# Reviewing a minibinder against a bacteriocin-protection protein

A tryptophan on one of the target's helices marked this site, with a phenylalanine beside it, a second tryptophan one turn along and several arginines nearby. The target was a bacteriocin-protection protein from the Terrabacteria group, or possibly one domain of it, and the binder was a helical protein of 87 residues. All structures and changes in binding were computed, not measured.

Target sequence: MPGDDAYQRFQPVTRSAWRMWLATNHEAARGVWVVTWKQGAGRVGPSYEDIVEEALCFGWIDSRRQKVDADRSALLCTPRKPRSAWAATNKARIVRLIAEKKMQPSGIAAIEEAKRNGTWGLSEQADALEVPTDLAQALAKNRLAQQHWDEFPPSVRKWFIGWVTSAQRSDTRMRRIEGTVKQSKQNERPI

Starting binder: MSDDDDYSDFSLDELIDEAMRRDGRIFGLPRELLVELRNASPAIRARAREKMREAFRVADEAPDDEDALDRIEDEILELAMAAYRER

Modelled complex:
């Protein structure tokens, strides 16, 4: 048998059954493979969106997929880690879930933790084109890199800012800063 | 062994969708940069598909190998920049 990474499978018949499983198990369980019917199987059950939305309500998140058979797949759902990234699609879901009064205290707590530790706002920083101090200093040390950086379209600058700020490890961050300087020194095309 | 991973049948577009669905946890790359790969030439798309499959496999099977994942992500950035420059 696999070690502690093995998760049980559960096929909820309805969205409500999935929500009840979460209500009962979300604090104690380490994860579950949620089995669903594939689109086109001609079967009634919760949709992918139903699975994701209820997981968000309880501070859980979907991840890896696994084939079950010709008509079914499984989606691994686990508790969200405190520093996991928040995509715009999940932020949009949360806005709607709050308006519908479906969010649970554990889901709210996950959002508040992300705001407290800074991970909630990372995409907004890149969208605002806020260049981190270390990246700005590295660009400033190379006149050609700085000149080309200033000529990049905002969308390209946003790419590099997001790339640098997403690094969890300092050596990765430094390598990405160096890569940004290198890419900026190279010839580039306007968008 | 590794040929039978969960991603062996995924197209590049499906791998990009999966990366976006995973809420950025596998790739620290911005969404806009991954979109460049969708419009890339067939040669770049084929290489990007291979690298993204590799990234998912490492993230799912050897998550402690952060150096490997970071290097694969940097290669994917290089491919996305190549796609951008071809436009």
């Amino acid at each position: 048998m696999p070690g502690d990474d093995a998760y049980q499978r559960f096929q909820p018949v309805t969205r409500s059954a999935w929500r009840m499983w979460l209500a009962t198990n979300h604090e104690a369980a380490r994860g579950v493979w949620v089995v669903t019917w594939k689109q086109g199987a001609g079967r009634v059950g919760p949709s992918y969106e139903d699975i994701v939305e209820e997981a968000l309500c309880f501070g859980w998140i979907d991840s890896r997929r696994q084939k079950v058979d010709a008509d079914r797949s499984a989606l691994l759902c686990t508790p969200r880690k405190p520093r996991s990234a928040w995509a715009a699609t999940n932020k949009a879901r949360i806005v709607r879930l709050i308006a519908e009064k479906k969010m649970q205290p554990s889901g709210i707590a996950a959002i508040e933790e992300a705001k407290r530790n800074g991970t909630w706002g990372l995409s907004e920083q890149a969208d605002a084109l806020e260049v981190p101090t270390d990246l700005a200093q590295a660009l400033a040390k190379n006149r050609l890199a700085q000149q080309h950086w200033d000529e990049f379209p905002p969308s390209v600058r946003k790419w590099f800012i997001g790339w640098v700020t997403s690094a969890q490890r300092s050596d990765t961050r430094m390598r990405r800063i160096e890569g940004t300087v290198k890419q900026s020194k190279q010839n580039e095309r306007p968008i | 062994m590794s040929d039978d991973d969960d991603y062996s049948d995924f197209s590049l577009d499906e791998l990009i969708d999966e990366a976006m669905r995973r809420d950025g946890r596998i790739f620290g790359l911005p969404r806009e940069l991954l979109v460049e790969l969708r419009n890339a030439s067939p040669a770049i798309r084929a290489r990007a598909r291979e690298k993204m499959r590799e990234a998912f496999r490492v993230a799912d099977e050897a998550p402690d190998d952060e150096d490997a994942l970071d290097r694969i992500e940097d290669e994917i950035l290089e491919l996305a920049m190549a796609a951008y420059r071809e436009r």

Each round made swaps in the baseline, the best binder up to that point. Residues belong to the binder unless marked as the target's.

## Round 1: D67A and E78D

The model predicted essentially unaltered binding for D67A with E78D, both in helix 4. A67 gave up a glancing contact with target R169, and the shorter D78 hydrogen-bonded to target Q183. D74 lost its hydrogen bond to target W163, perhaps offsetting that gain. Neither swap was kept.

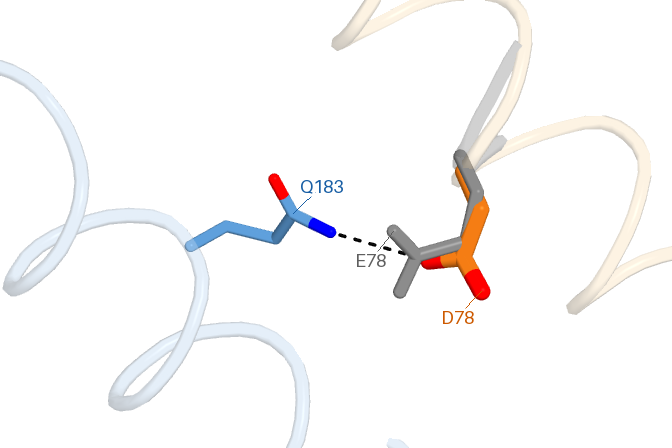
E78D beside target Q183, with the old side chain gray, the new one orange and the target blue. Throughout, dashed lines are the polar contacts of just the one model drawn; a bond that most other predictions lack is treated as absent in the text.

## Round 2: E32Y and R85F

With E32Y in helix 2 and R85F in helix 4, the predicted hold was far looser than the baseline's. E32 had formed a salt bridge with target K158 and rested on target W159, while R85 had hydrogen-bonded to target Q183. The variant was dropped, and its pose was too uncertain to show what either ring did.

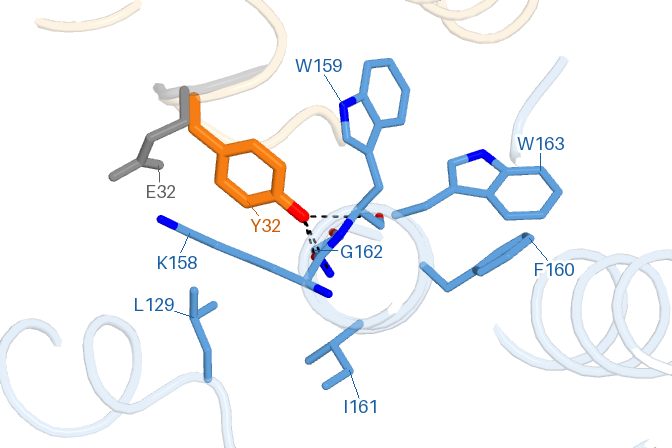
E32Y with target residues including K158, W159 and W163.

## Round 3: G28R

The loop swap G28R increased computed binding. Glycine had only grazed target G162 and S166, whereas arginine reached across to lie against target Q168. That added surface may have outweighed the loss of a backbone hydrogen bond between Y84 and target R189. R28 entered the baseline.

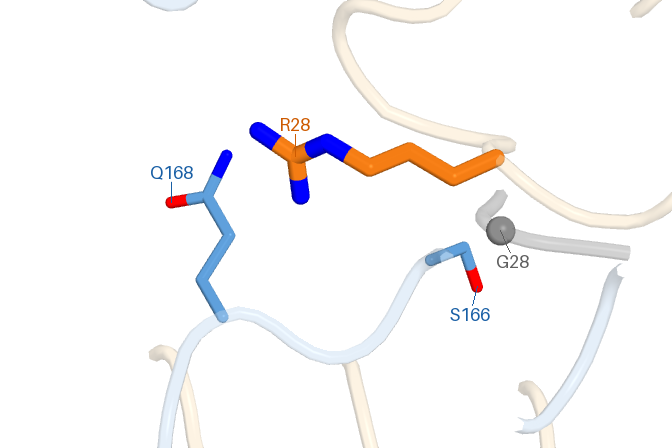
G28R with target S166 and Q168.

## Round 4: R28N and R85D

In the model, R28N with R85D seemed to strongly disfavor complex formation. The shorter N28 lost the packing against target Q168. D85 gave up hydrogen bonds to target Q183 and contact with target Q186, and new backbone bonds to target R189 apparently did not compensate. Either swap could have been responsible, and both arginines stayed.

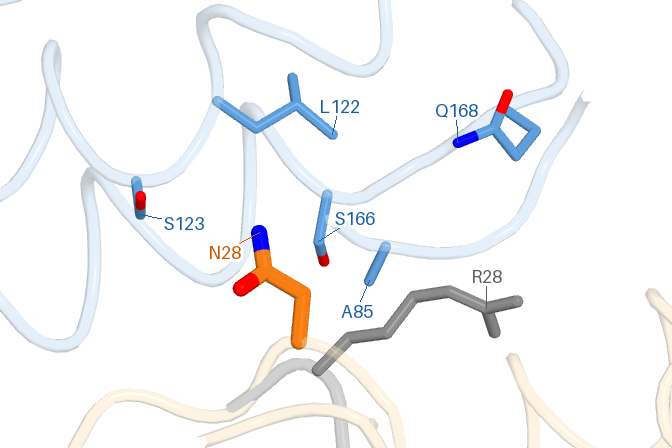
R28N with target residues including A85, S166 and Q168.

## Round 5: E32D and Y84W

Predicted affinity after E32D and Y84W stood above the baseline's. D32 preserved the salt bridge to target K158. In helix 4, W84 kept tyrosine's contacts with target P153, V156 and W159 and extended to target F152 and R189. The broader ring was the likelier contributor, though it was not tested alone. Both swaps were carried forward.

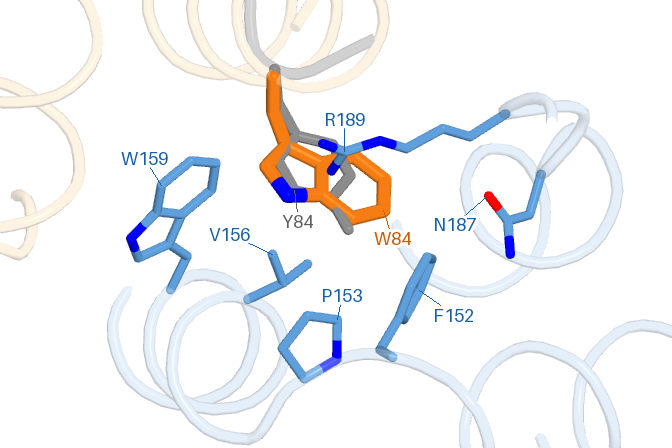
Y84W with target residues including F152, P153, V156, W159 and R189.

## Round 6: R21L and L77F

The model returned improved binding for R21L with L77F. In helix 1, L21 settled against target Y48, sacrificing a salt bridge to target D62 but removing a positive charge from beside target R65. In helix 4, F77 added target W159 to leucine's contacts with target F160 and W163. Less repulsion, fuller aromatic packing or both may have helped. The pair joined the baseline.

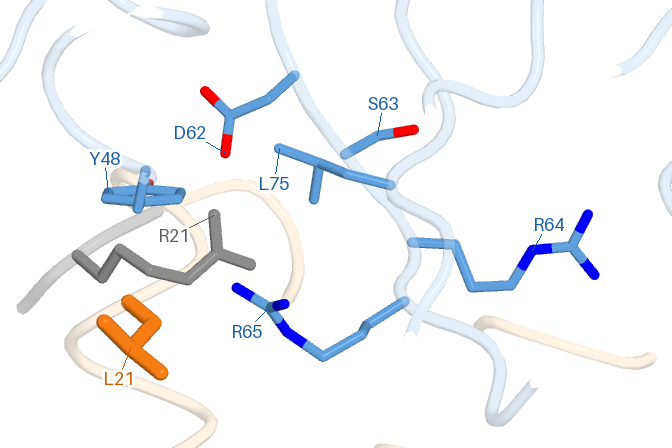
R21L with target residues including Y48, D62 and R65.

## Round 7: V35E

V35E left the modelled hold neither firmer nor looser. Neither side chain at this helix 2 position made lasting contact with the target, which probably explained why a new charge was tolerated. V35 was retained.

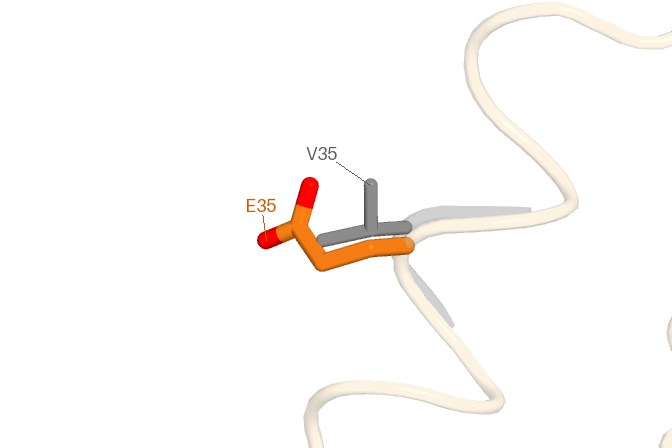
V35E, with no target residue near enough to draw.

## Round 8: L33I and E36K

L33I with E36K brought a large decrease in predicted binding. Both helix 2 positions still touched target W159, but D32 no longer packed against it, and R28 and D74 lost packing elsewhere. Isoleucine's branching or the charge reversal may have shifted the fit, though the contacts did not settle which. Both were discarded.

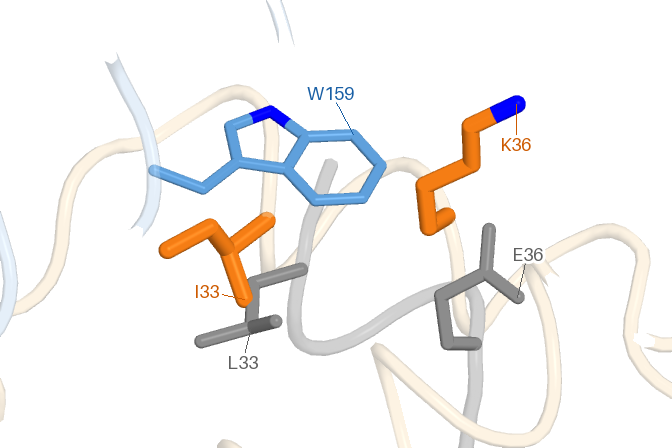
L33I and E36K beside target W159.

## Round 9: R25S and D32Y

R25S with D32Y appeared to disfavor the modelled complex heavily. In the loop, serine barely reached target I61 and D62, where arginine had packed. Y32 lay against target K158 and W159 but lacked aspartate's hydrogen bond to the latter. As in round 2, tyrosine here accompanied a large loss without being isolated as its cause. The baseline stood.

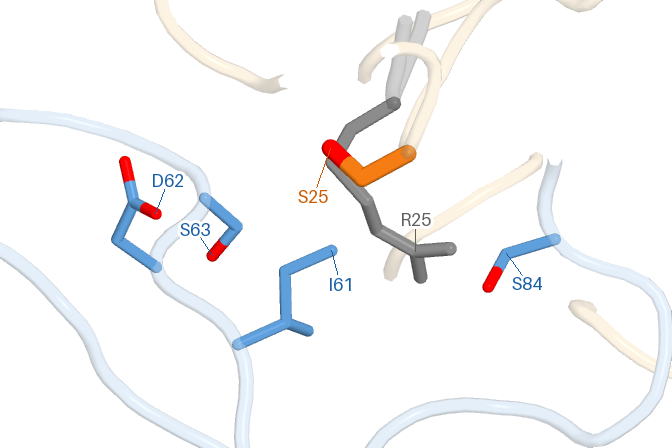
R25S with target I61, D62, S63 and S84.

## Round 10: R22K and E61L

Computed affinity after R22K and E61L was about level with the baseline's. In helix 1, K22 traded packing against target R64 and R65 for a salt bridge to target D62 and a hydrogen bond to target S63's backbone, apparently an even exchange. Position 61 in helix 3 made no steady target contact either way. Neither swap was adopted.

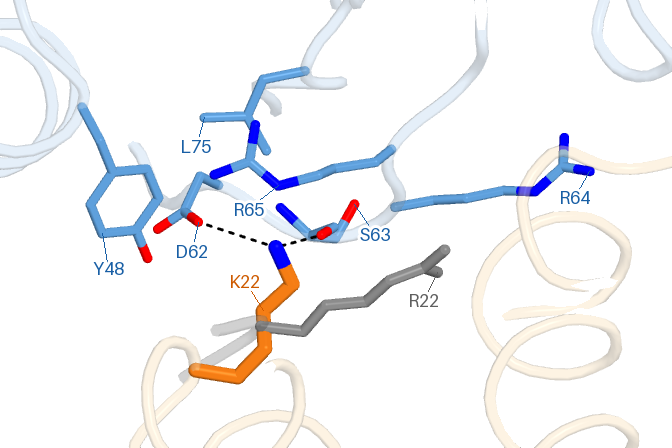
R22K with target residues including D62, S63, R64 and R65.

## Round 11: E36D and D74E

The model reported severely impaired binding for E36D with D74E. The shorter D36 no longer reached target W159. In helix 4, E74 still touched target W163 but lost the hydrogen bond to it and the salt bridges to target R175 and R176. Both swaps preserved charge, suggesting that length mattered at one position or both. They were dropped.

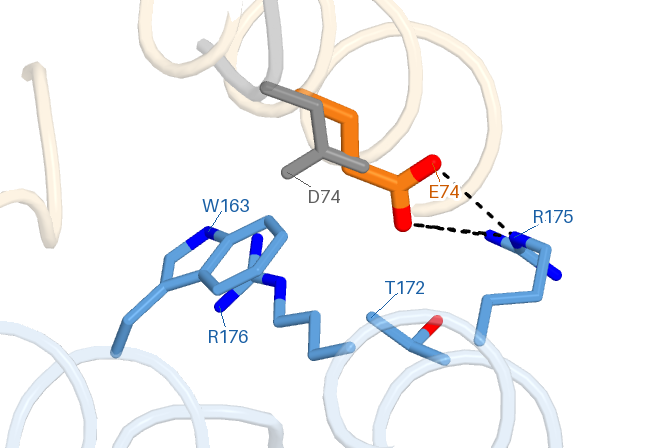
D74E with target W163, T172, R175 and R176.

## Round 12: L33E and R71Q

With L33E and R71Q, the expected hold was far looser. E33 put a carboxylate against target W159, probably a poor substitute for leucine's nonpolar surface. Q71 in helix 4 removed a like charge near target R175 but also most of the packing there. The baseline was unchanged.

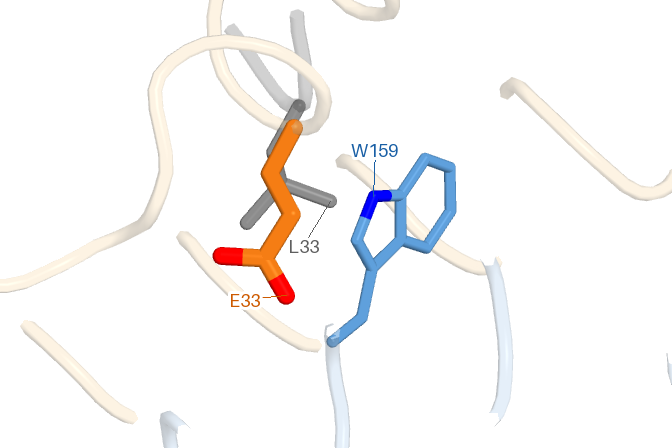
L33E beside target W159.

## Round 13: D5E and D60N

D5E with D60N produced no clear change in predicted binding. Loop position 5 had no lasting target contact before or after. In helix 3, neutral N60 lost the salt bridge to target R64, suggesting that this pairing contributed little. Neither swap was kept.

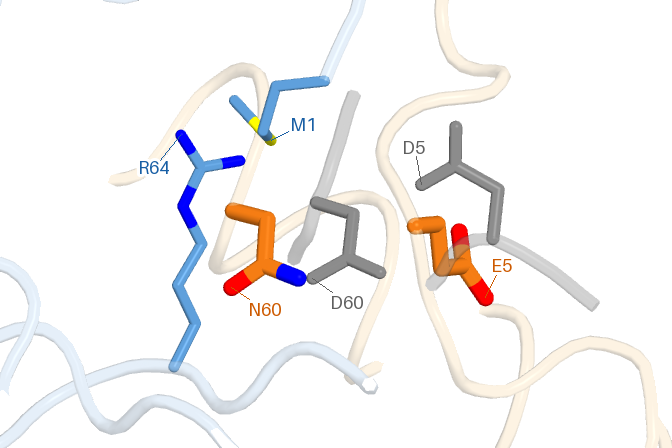
D60N and D5E with target M1 and R64.

## Round 14: E18A and L33A

E18A with L33A seemed to disfavor complex formation in the model. In helix 1, A18 lost both the salt bridge and the packing with target R65. A33 still met target W159, though with a smaller side chain to cover the ring. Either change could have explained the decline, and both were set aside.

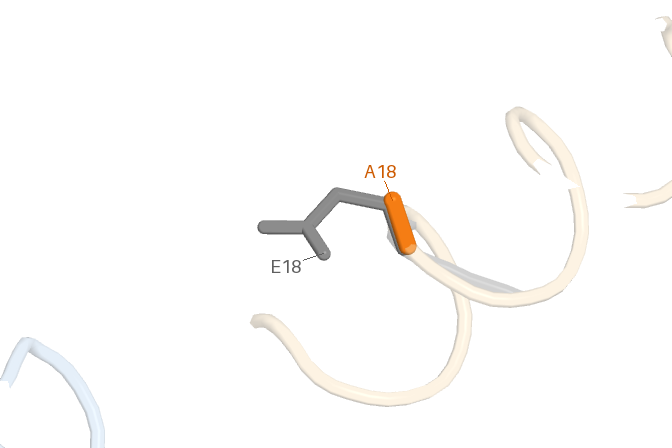
E18A, with the old binder laid onto the new pose and no target residue near enough to draw.

## Round 15: D67E and F77Y

Predicted affinity after D67E and F77Y fell far below the baseline's. D67 had sat near the like-charged target D171, and F77 against target W159, F160 and W163. Burying a hydroxyl among those rings might be costly, but no reliable pose emerged to support that reading. The pair was dropped.

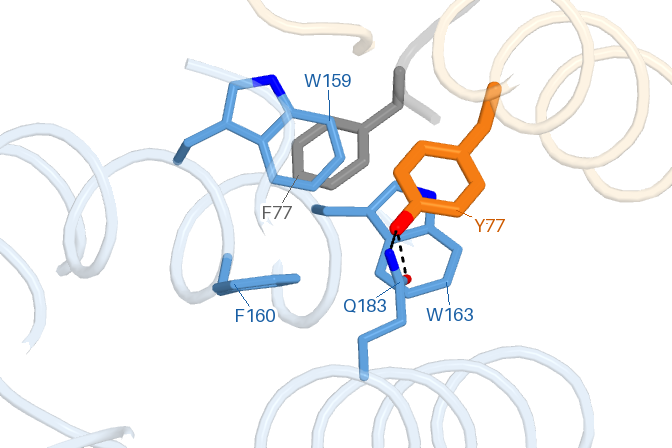
F77Y with target W159, F160, W163 and Q183.

## Round 16: D23T and E61R

Modelled binding was essentially unaltered by D23T with E61R. In the loop, T23 exchanged a hydrogen bond to target N90 for bonds to target D62 and packing against target I61 and N90. R61 only brushed target R64. The new contacts brought no evident benefit, so the baseline remained.

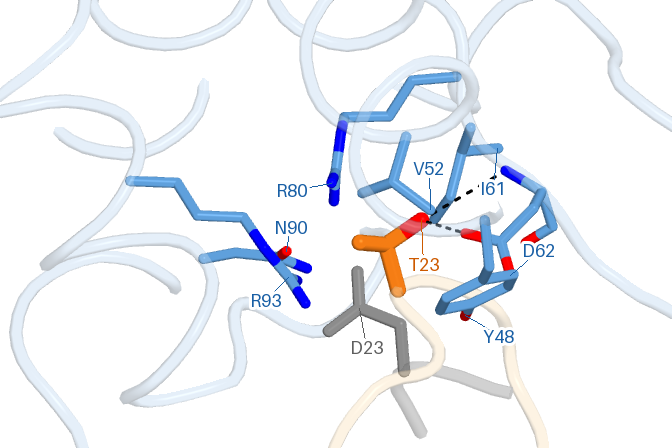
D23T with target residues including I61, D62 and N90.

## Round 17: F77L and E78K

F77L with E78K made the predicted hold far looser. L77 touched target V156 and W159 but no longer target F160 or W163, while K78 lost a faint contact with target Q183. Leucine had reached both lost rings in the starting binder, so its size alone did not explain this, and the charge reversal may have contributed. Neither swap was kept.

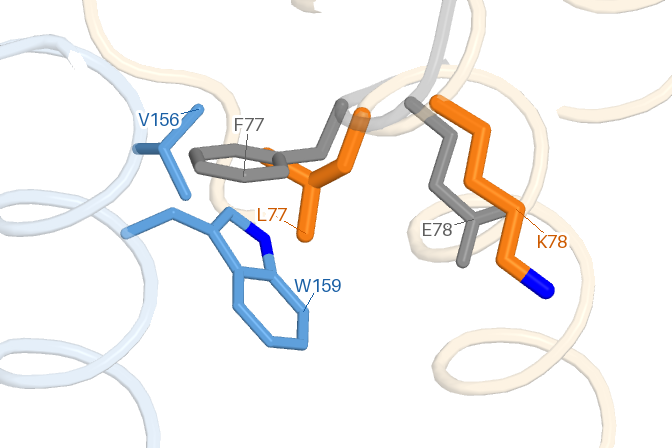
F77L and E78K with target V156 and W159, the old binder laid onto the new pose.

## The resulting design

The best design came from round 6 and carried R21L, G28R, E32D, L77F and Y84W. Its predicted binding was far better than the starting binder's, and its interface was modelled with confidence.

Final binder: MSDDDDYSDFSLDELIDEAMLRDGRIFRLPRDLLVELRNASPAIRARAREKMREAFRVADEAPDDEDALDRIEDEIFELAMAAWRER

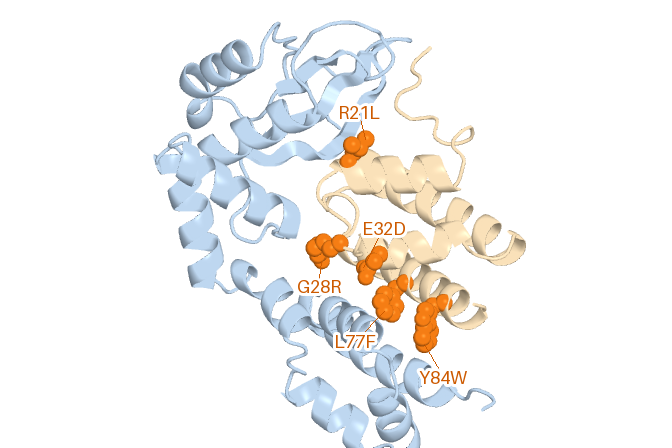
The final complex, with the target pale blue, the binder pale orange and side chains that differ from the start as orange spheres.

## What this target wants

The predictions favored broad nonpolar coverage of the target's aromatic helix. F77 met target W159, F160 and W163, with M81 alongside, and W84 extended the patch to target F152. D32, L33 and E36 gathered around target W159 from helix 2.

Around that core, they favored a short acid at 74 for target R175 and R176, glutamate at 18 for target R65, and leucine at 21 against target Y48. Long arginines at 25, 28 and 85 supplied packing or hydrogen bonds. Only G28R was isolated as a gain, so the other preferences remained inferences from paired swaps and contacts.

Positions 5, 22, 23, 35, 60 and 61 tolerated the swaps tried. With the same caution about pairs, the predictions argued against tyrosine at 32 or 77, replacing L33 or the arginines at 25, 28 and 85, and turning E36 or E78 into lysine. Even with charge preserved, shortening E36 while lengthening D74 was strongly disfavored.